# Minibinder variants against UPF0234 protein M899_0590

The target is UPF0234 protein M899_0590, from Bdellovibrionota.

Target sequence: MPSFDLVSKLDMGEMKNVVNMAQKVIAGRYDFKGSDTTIEFKGEKQLEIRADDDYKIKAALDILRAQMAKRDIGMRSIEPGEIEPSGNQKLKQMLDLKAGIDKDMGKKINKIIKDSGIKVTSSYMDEKIRVQSKNIDDLQACFQMLRAHKEVTVDLQMENMKR

Starting binder: SRPLSEEEFRVAREVLREELRRMAKEKGEDEEYVEAVLEVFAYMLRSHSLDEVEDKRKPLLAILSDEEVEEIIRELREAVRNQ

Predicted starting complex, target first:
Amino acid sequence: MPSFDLVSKLDMGEMKNVVNMAQKVIAGRYDFKGSDTTIEFKGEKQLEIRADDDYKIKAALDILRAQMAKRDIGMRSIEPGEIEPSGNQKLKQMLDLKAGIDKDMGKKINKIIKDSGIKVTSSYMDEKIRVQSKNIDDLQACFQMLRAHKEVTVDLQMENMKR
Amino acid sequence: SRPLSEEEFRVAREVLREELRRMAKEKGEDEEYVEAVLEVFAYMLRSHSLDEVEDKRKPLLAILSDEEVEEIIRELREAVRNQ
Repeated sequence: MPSFDLVSKLDMGEMKNVVNMAQKVIAGRYDFKGSDTTIEFKGEKQLEIRADDDYKIKAALDILRAQMAKRDIGMRSIEPGEIEPSGNQKLKQMLDLKAGIDKDMGKKINKIIKDSGIKVTSSYMDEKIRVQSKNIDDLQACFQMLRAHKEVTVDLQMENMKR
Repeated sequence: SRPLSEEEFRVAREVLREELRRMAKEKGEDEEYVEAVLEVFAYMLRSHSLDEVEDKRKPLLAILSDEEVEEIIRELREAVRNQ
């Protein structure tokens, strides 16, 4: 029976490369000159953007997202927080790094699948969701619906596709 | 109400892609998001009329706002009518 495994993985080595490249782009742009705009890891689960105004924070976020796209890292791998004061007349924005399908997310995804009306079955096990159907088109529709679903706050990947 | 012809579907698909790109930029989403939403719409449109997709919009509300779905359906109707 056709099936695939739904997973959410974030390669931290690739994410470090993304941050490094974003910093190089910022360093080379005239509109950031003198602003001391930075993107830094804060622990293993967050990034911090610091800049002197909200335009530069938004521009830095756009640069980061462009670098993520070049390395095939989905946009839902980061969740931006509110722009906040940071002292020294600077602003900051924390970005949560998002990965993994925990039990709560797994229950939510199973409910979303059931409510979608797409003719597939799903089961959660060990940070994965096995999705099965006799119709490969239904499997693809299910995966694409989940990747776009506003309640799925992590990036999703398909593994172990069986035809 | 009838599903779109192949020609109408092709036009609808292009209009849909353009609208989704605009919306994705506003949401901080990428081209993979655009293609994901497009494929869900296409899946529905292969066997449903625009009236039926609008009527059975609940799965689309999980991925778009009510206003976005209404705007997209309106643009699709207009594009198909101008065929």

All structures and binding outcomes here are computational predictions, and none comes from an assay.

## Helix 2 and its flanks

Step 1 makes two substitutions, Y43A and A62G, in the starting binder, which is the first template (the best design so far). Y43, on binder helix 2, hydrogen-bonds to target D138 and rests against A141, while A62, on helix 4, only grazes target H149. Predicted affinity is far lower, and the variant cannot be placed reliably on the target. Losing the tyrosine is a plausible cause, but the two changes cannot be separated here.

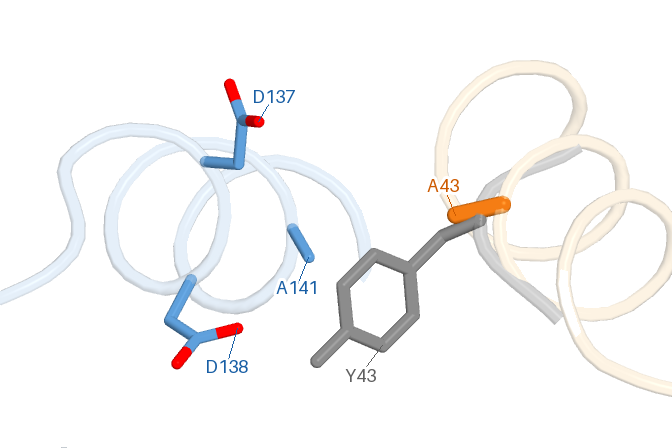
Y43A laid onto the template's pose near target D137, D138 and A141, with the old side chain gray, the new one orange and target residues blue. The close-ups each come from a single predicted structure, whose polar contacts are dashed; the text goes by what most predictions agree on, which may be fewer bonds.

Step 2 tries D30Y in a binder loop, where the aspartate just brushes target M75. The design ranks far worse. No dependable pose emerges, so it is only an inference that the ring is too bulky for this spot.

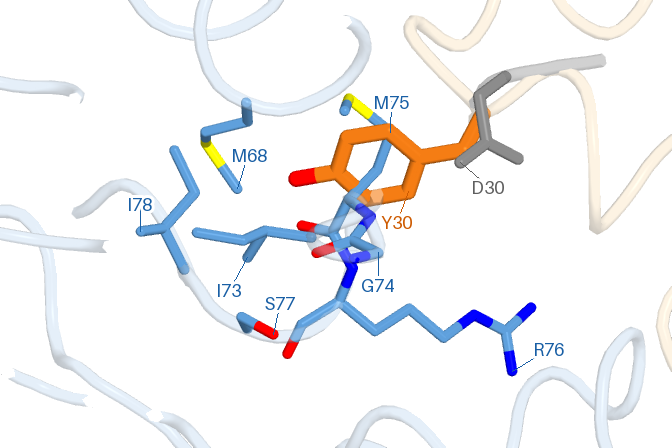
D30Y laid onto the template's pose, near target G74, M75 and R76.

Step 3, Y43F, keeps the ring that lies against target A141 and removes the hydroxyl that bonds to D138. The variant is expected to be a much weaker binder, and its placement is uncertain. Since only the hydroxyl is missing, that hydrogen bond probably helps anchor helix 2.

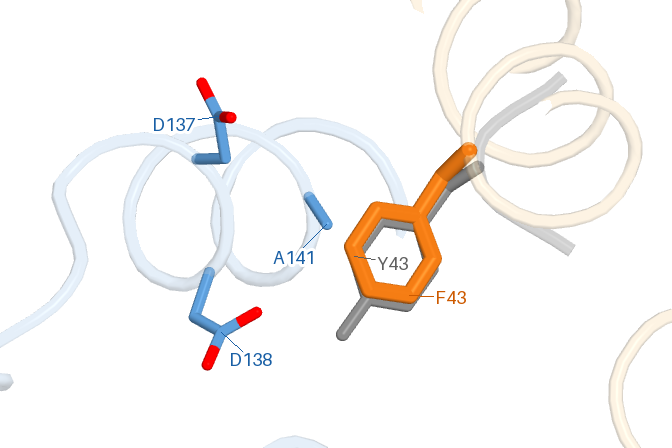
Y43F beside target D137, D138 and A141.

In step 4, E39A shortens a helix 2 glutamate that leans on target Q144. Predicted affinity is higher, and the variant becomes the template. Alanine still touches Q144, and binder A36 now reaches target A148 as well. Removing a long, charged side chain may let the helix settle closer.

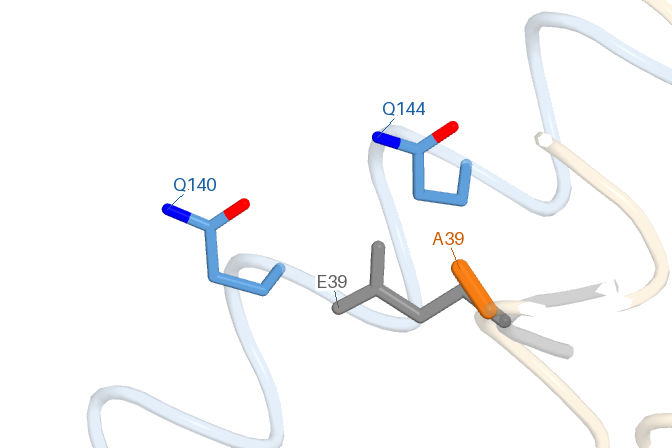
E39A with target Q140 and Q144.

## The middle of helix 2

Step 5 introduces A36L at the alanine that now meets target Q144 and A148. It is far inferior by the score and yields no trustworthy pose. Alanines often mark places where helices approach closely, and leucine may wedge these two apart.

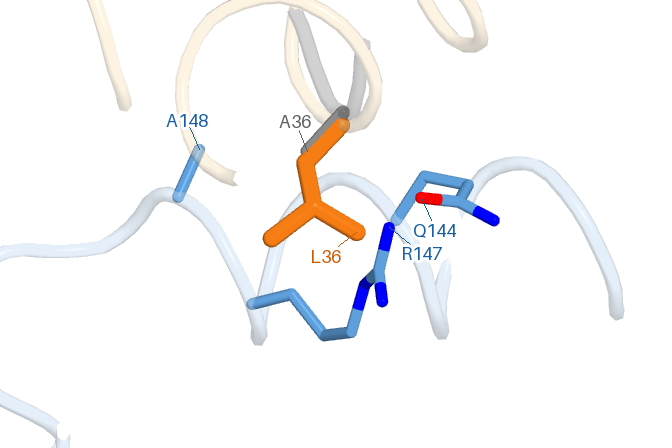
A36L laid onto the template's pose, opposite target Q144, R147 and A148.

Step 6 replaces the same alanine, against target Q144 and A148, with A36I. This too ranks far worse, with no well-defined complex. Isoleucine has leucine's volume but branches nearer the backbone, so size looks like the shared problem.

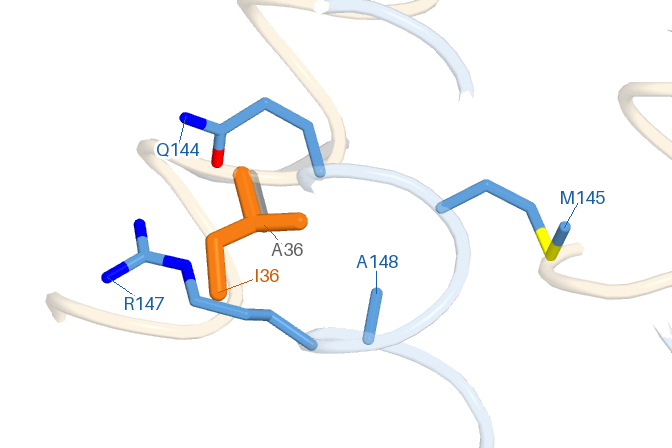
A36I laid onto the template's pose, facing target Q144, M145, R147 and A148.

Step 7, V40I, adds one carbon to a valine seated on target Q144 and M145. Predicted affinity is much lower. The isoleucine keeps both partners and adds A141. Elsewhere, binder E29 and R46 form salt bridges with target R76 and D137 respectively, and binder D30 meets M75, but binder A36 loses A148. The extra bulk may shift the helix, although the contacts alone do not explain so large a drop.

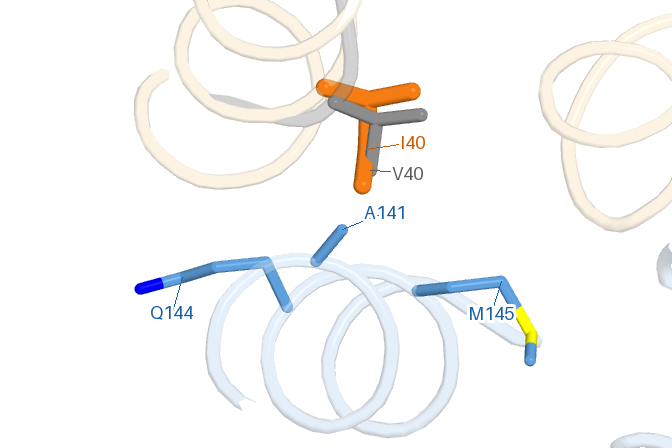
V40I against target A141, Q144 and M145.

## Around target M75

Step 8 combines D30N, at the loop residue that skims target M75, with L61G, at a helix 4 leucine that has no persistent target contact. The pair is superior by the score, and both join E39A in the template. N30 now sits against M75, G61 still has no regular partner, and binder P59 gains contact with target S116. A neutral side chain of aspartate's size may suit the methionine better than either a charge or a large ring. Glycine might also let helix 4 adjust, so neither substitution can take the credit alone.

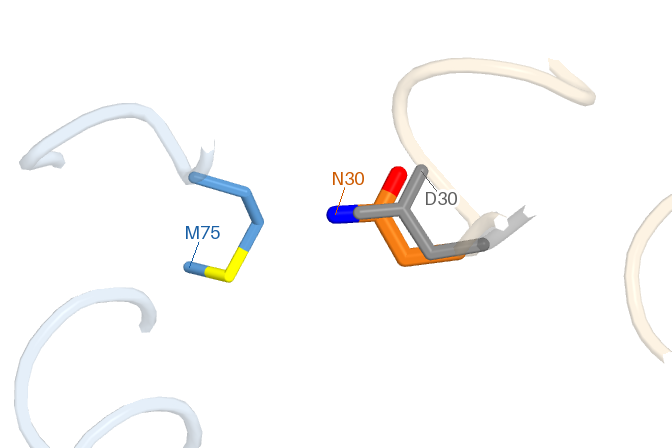
D30N next to target M75.

Step 9 makes E32W on helix 2, replacing a glutamate that lies near the like charge of target D155. The result is expected to bind far more weakly. Tryptophan lies against target R147, and binder E29 pairs with target R76. These contacts do not account for the loss, but trading an apparent repulsion for a large aromatic brings no net benefit here.

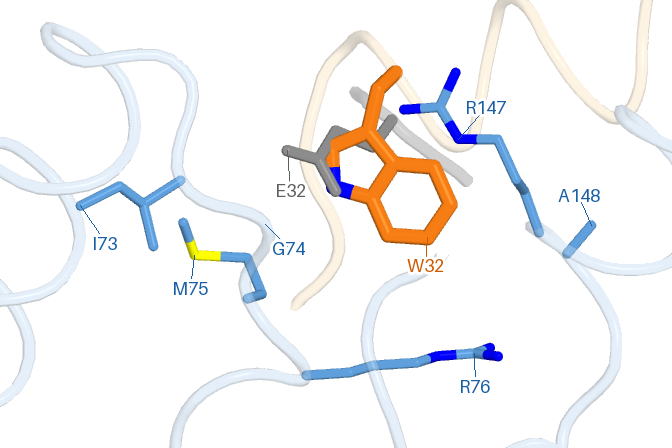
E32W among target G74, M75, R76, R147 and A148.

## Across the target helix, from A148 to D138

Step 10 tests A36L on the current template, where the alanine touches target Q144, R147 and A148. It ranks far worse, and no convincing pose is found. The substitutions at binder positions 30 and 61 apparently make no room for leucine.

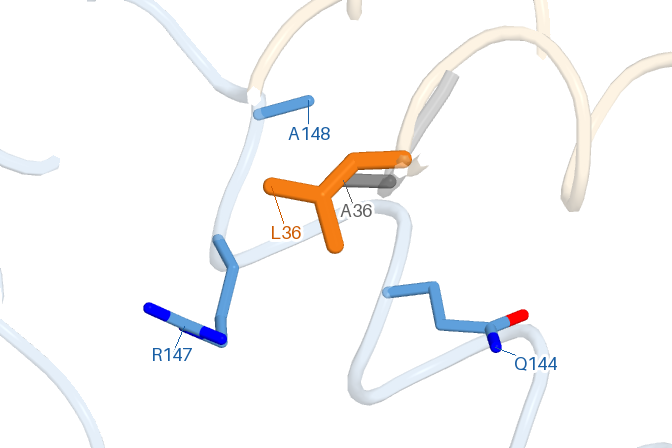
A36L with target Q144, R147 and A148.

Step 11 pairs A36Y with I63Y. The alanine faces target Q144, R147 and A148, while I63, on helix 4, covers target M145, A148 and H149. Predicted affinity falls steeply, and the binding mode is unresolved. Crowding at position 36 would fit the earlier steps, but the share due to I63Y is unknown.

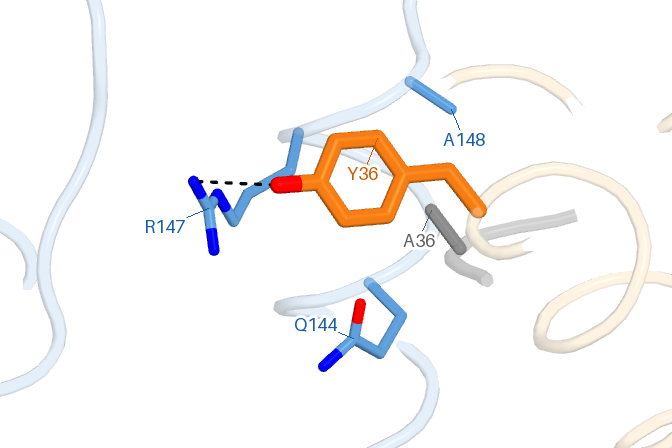
A36Y opposite target Q144, R147 and A148.

Step 12, S47K, changes a helix 2 serine that makes no lasting contact with the target. The variant is expected to be a stronger binder, and K47 is carried into the template. The lysine forms a salt bridge with target D138, also the partner of binder Y43. Meanwhile binder E32 gains target M75, and binder A36 lets go of Q144. Lysine's length and positive charge probably let it use an acidic site beyond serine's reach.

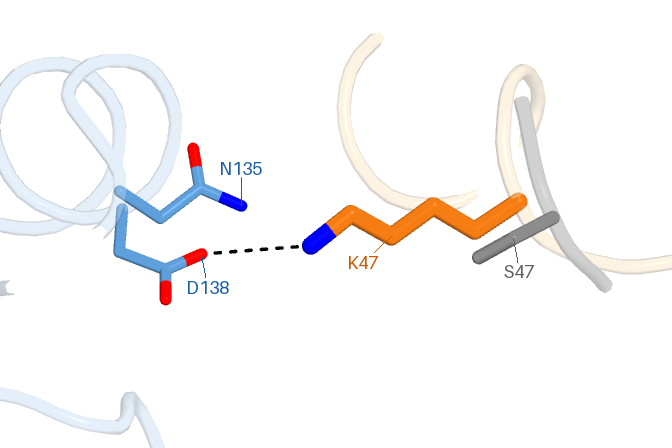
S47K near target N135 and D138.

## Helix 4 and the central patch

Step 13 makes P59A on helix 4, where the proline nestles against target S116 and I118. It is far inferior by the score. Alanine keeps the I118 contact, and its backbone hydrogen-bonds to that of S116. The proline's ring surface, or the rigidity it lends the helix's start, seems to be worth more than the new bond.

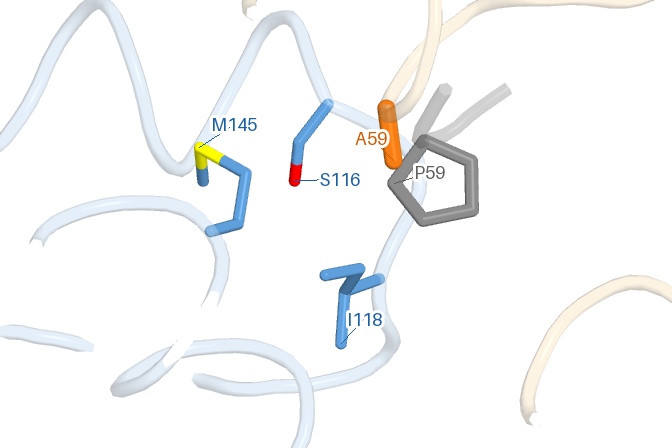
P59A with target S116, I118 and M145.

Step 14 combines A36L and A62K. A36 touches target R147 and A148, and A62 contacts target M145 and makes a backbone hydrogen bond to H149. Predicted affinity is far lower. Leucine meets target Q144, R147 and A148, while lysine lies along H149 and forms a salt bridge with target E151. However, binder Y33 loses A148, and binder E32 moves away from M75 and D155. That suggests leucine levers this end of helix 2 outward, though the lysine's effect is not isolated.

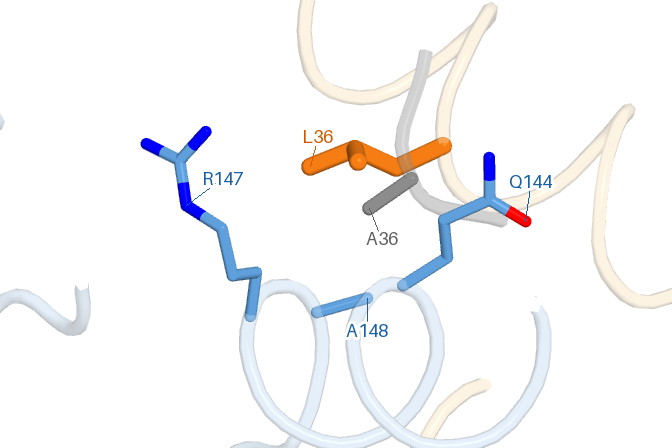
A36L beside target Q144, R147 and A148.

Step 15 makes V40M and I63F. Both original residues touch target M145, with the valine also on Q144 and the isoleucine on A148 and H149. The design ranks far worse and has no reliable pose. Either larger side chain, or the two together, may overfill this patch.

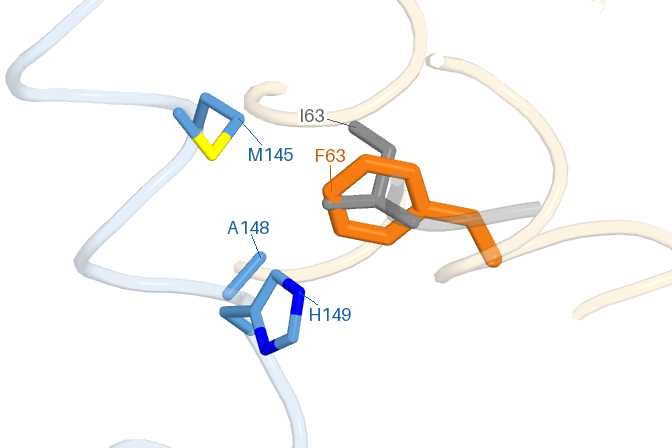
I63F against target M145, A148 and H149.

Step 16 returns to V40I alone, with the valine still on target Q144 and M145. Again the variant is expected to be a much weaker binder. Isoleucine retains those partners and adds A141, so the contacts offer no clear explanation. A space that closely fits valine would be consistent with all the variants at this position.

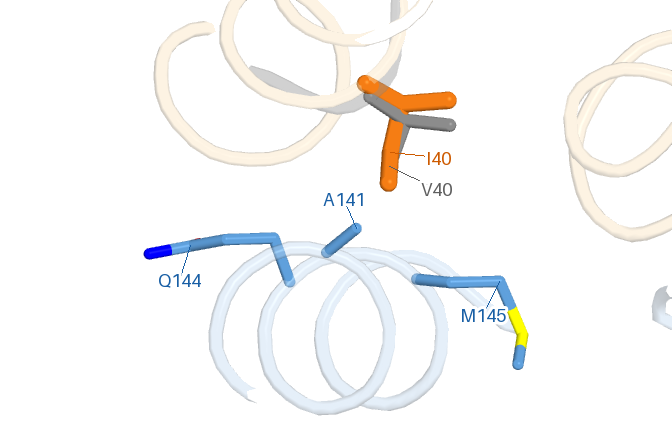
V40I with target A141, Q144 and M145.

## What the target wants from a binder

The best design is the one from step 12, carrying D30N, E39A, S47K and L61G. It ranks far better than the start, and its interface is predicted with confidence.

Final binder: SRPLSEEEFRVAREVLREELRRMAKEKGENEEYVEAVLAVFAYMLRKHSLDEVEDKRKPLGAILSDEEVEEIIRELREAVRNQ

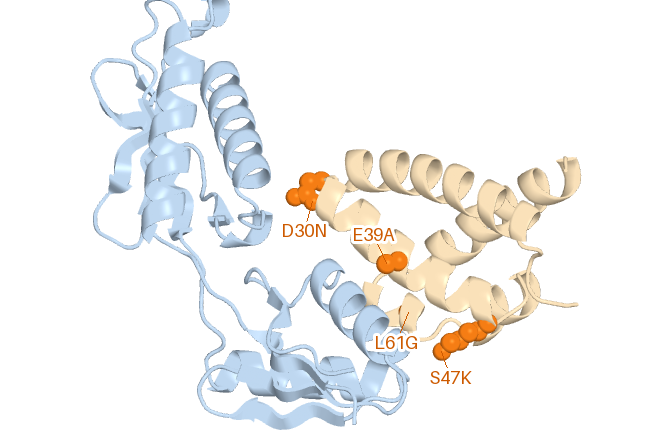
The whole final complex, with the target pale blue, the binder pale orange and side chains that differ from the start as orange spheres.

The predictions favor compact, nonpolar side chains against the target surface from Q144 to H149: alanine at binder positions 36 and 39, and valine at 40. Binder Y33, A62 and I63 complete this patch, though Y33 is never varied and the other two change only alongside other substitutions.

At one edge, target D138 is best served by a tyrosine hydroxyl from binder position 43 and a lysine's positive charge from 47. The target's loops favor proline at binder position 59, against S116 and I118, and modest polar residues, binder N30 and E32, beside M75. The support for N30 comes only together with G61.

The predictions argue against enlarging binder positions 36 or 40, putting large aromatics at 30 or 32, and removing the Y43 hydroxyl or the P59 ring. Added contacts alone do not ensure higher predicted affinity, and a close fit between the helices appears to matter more.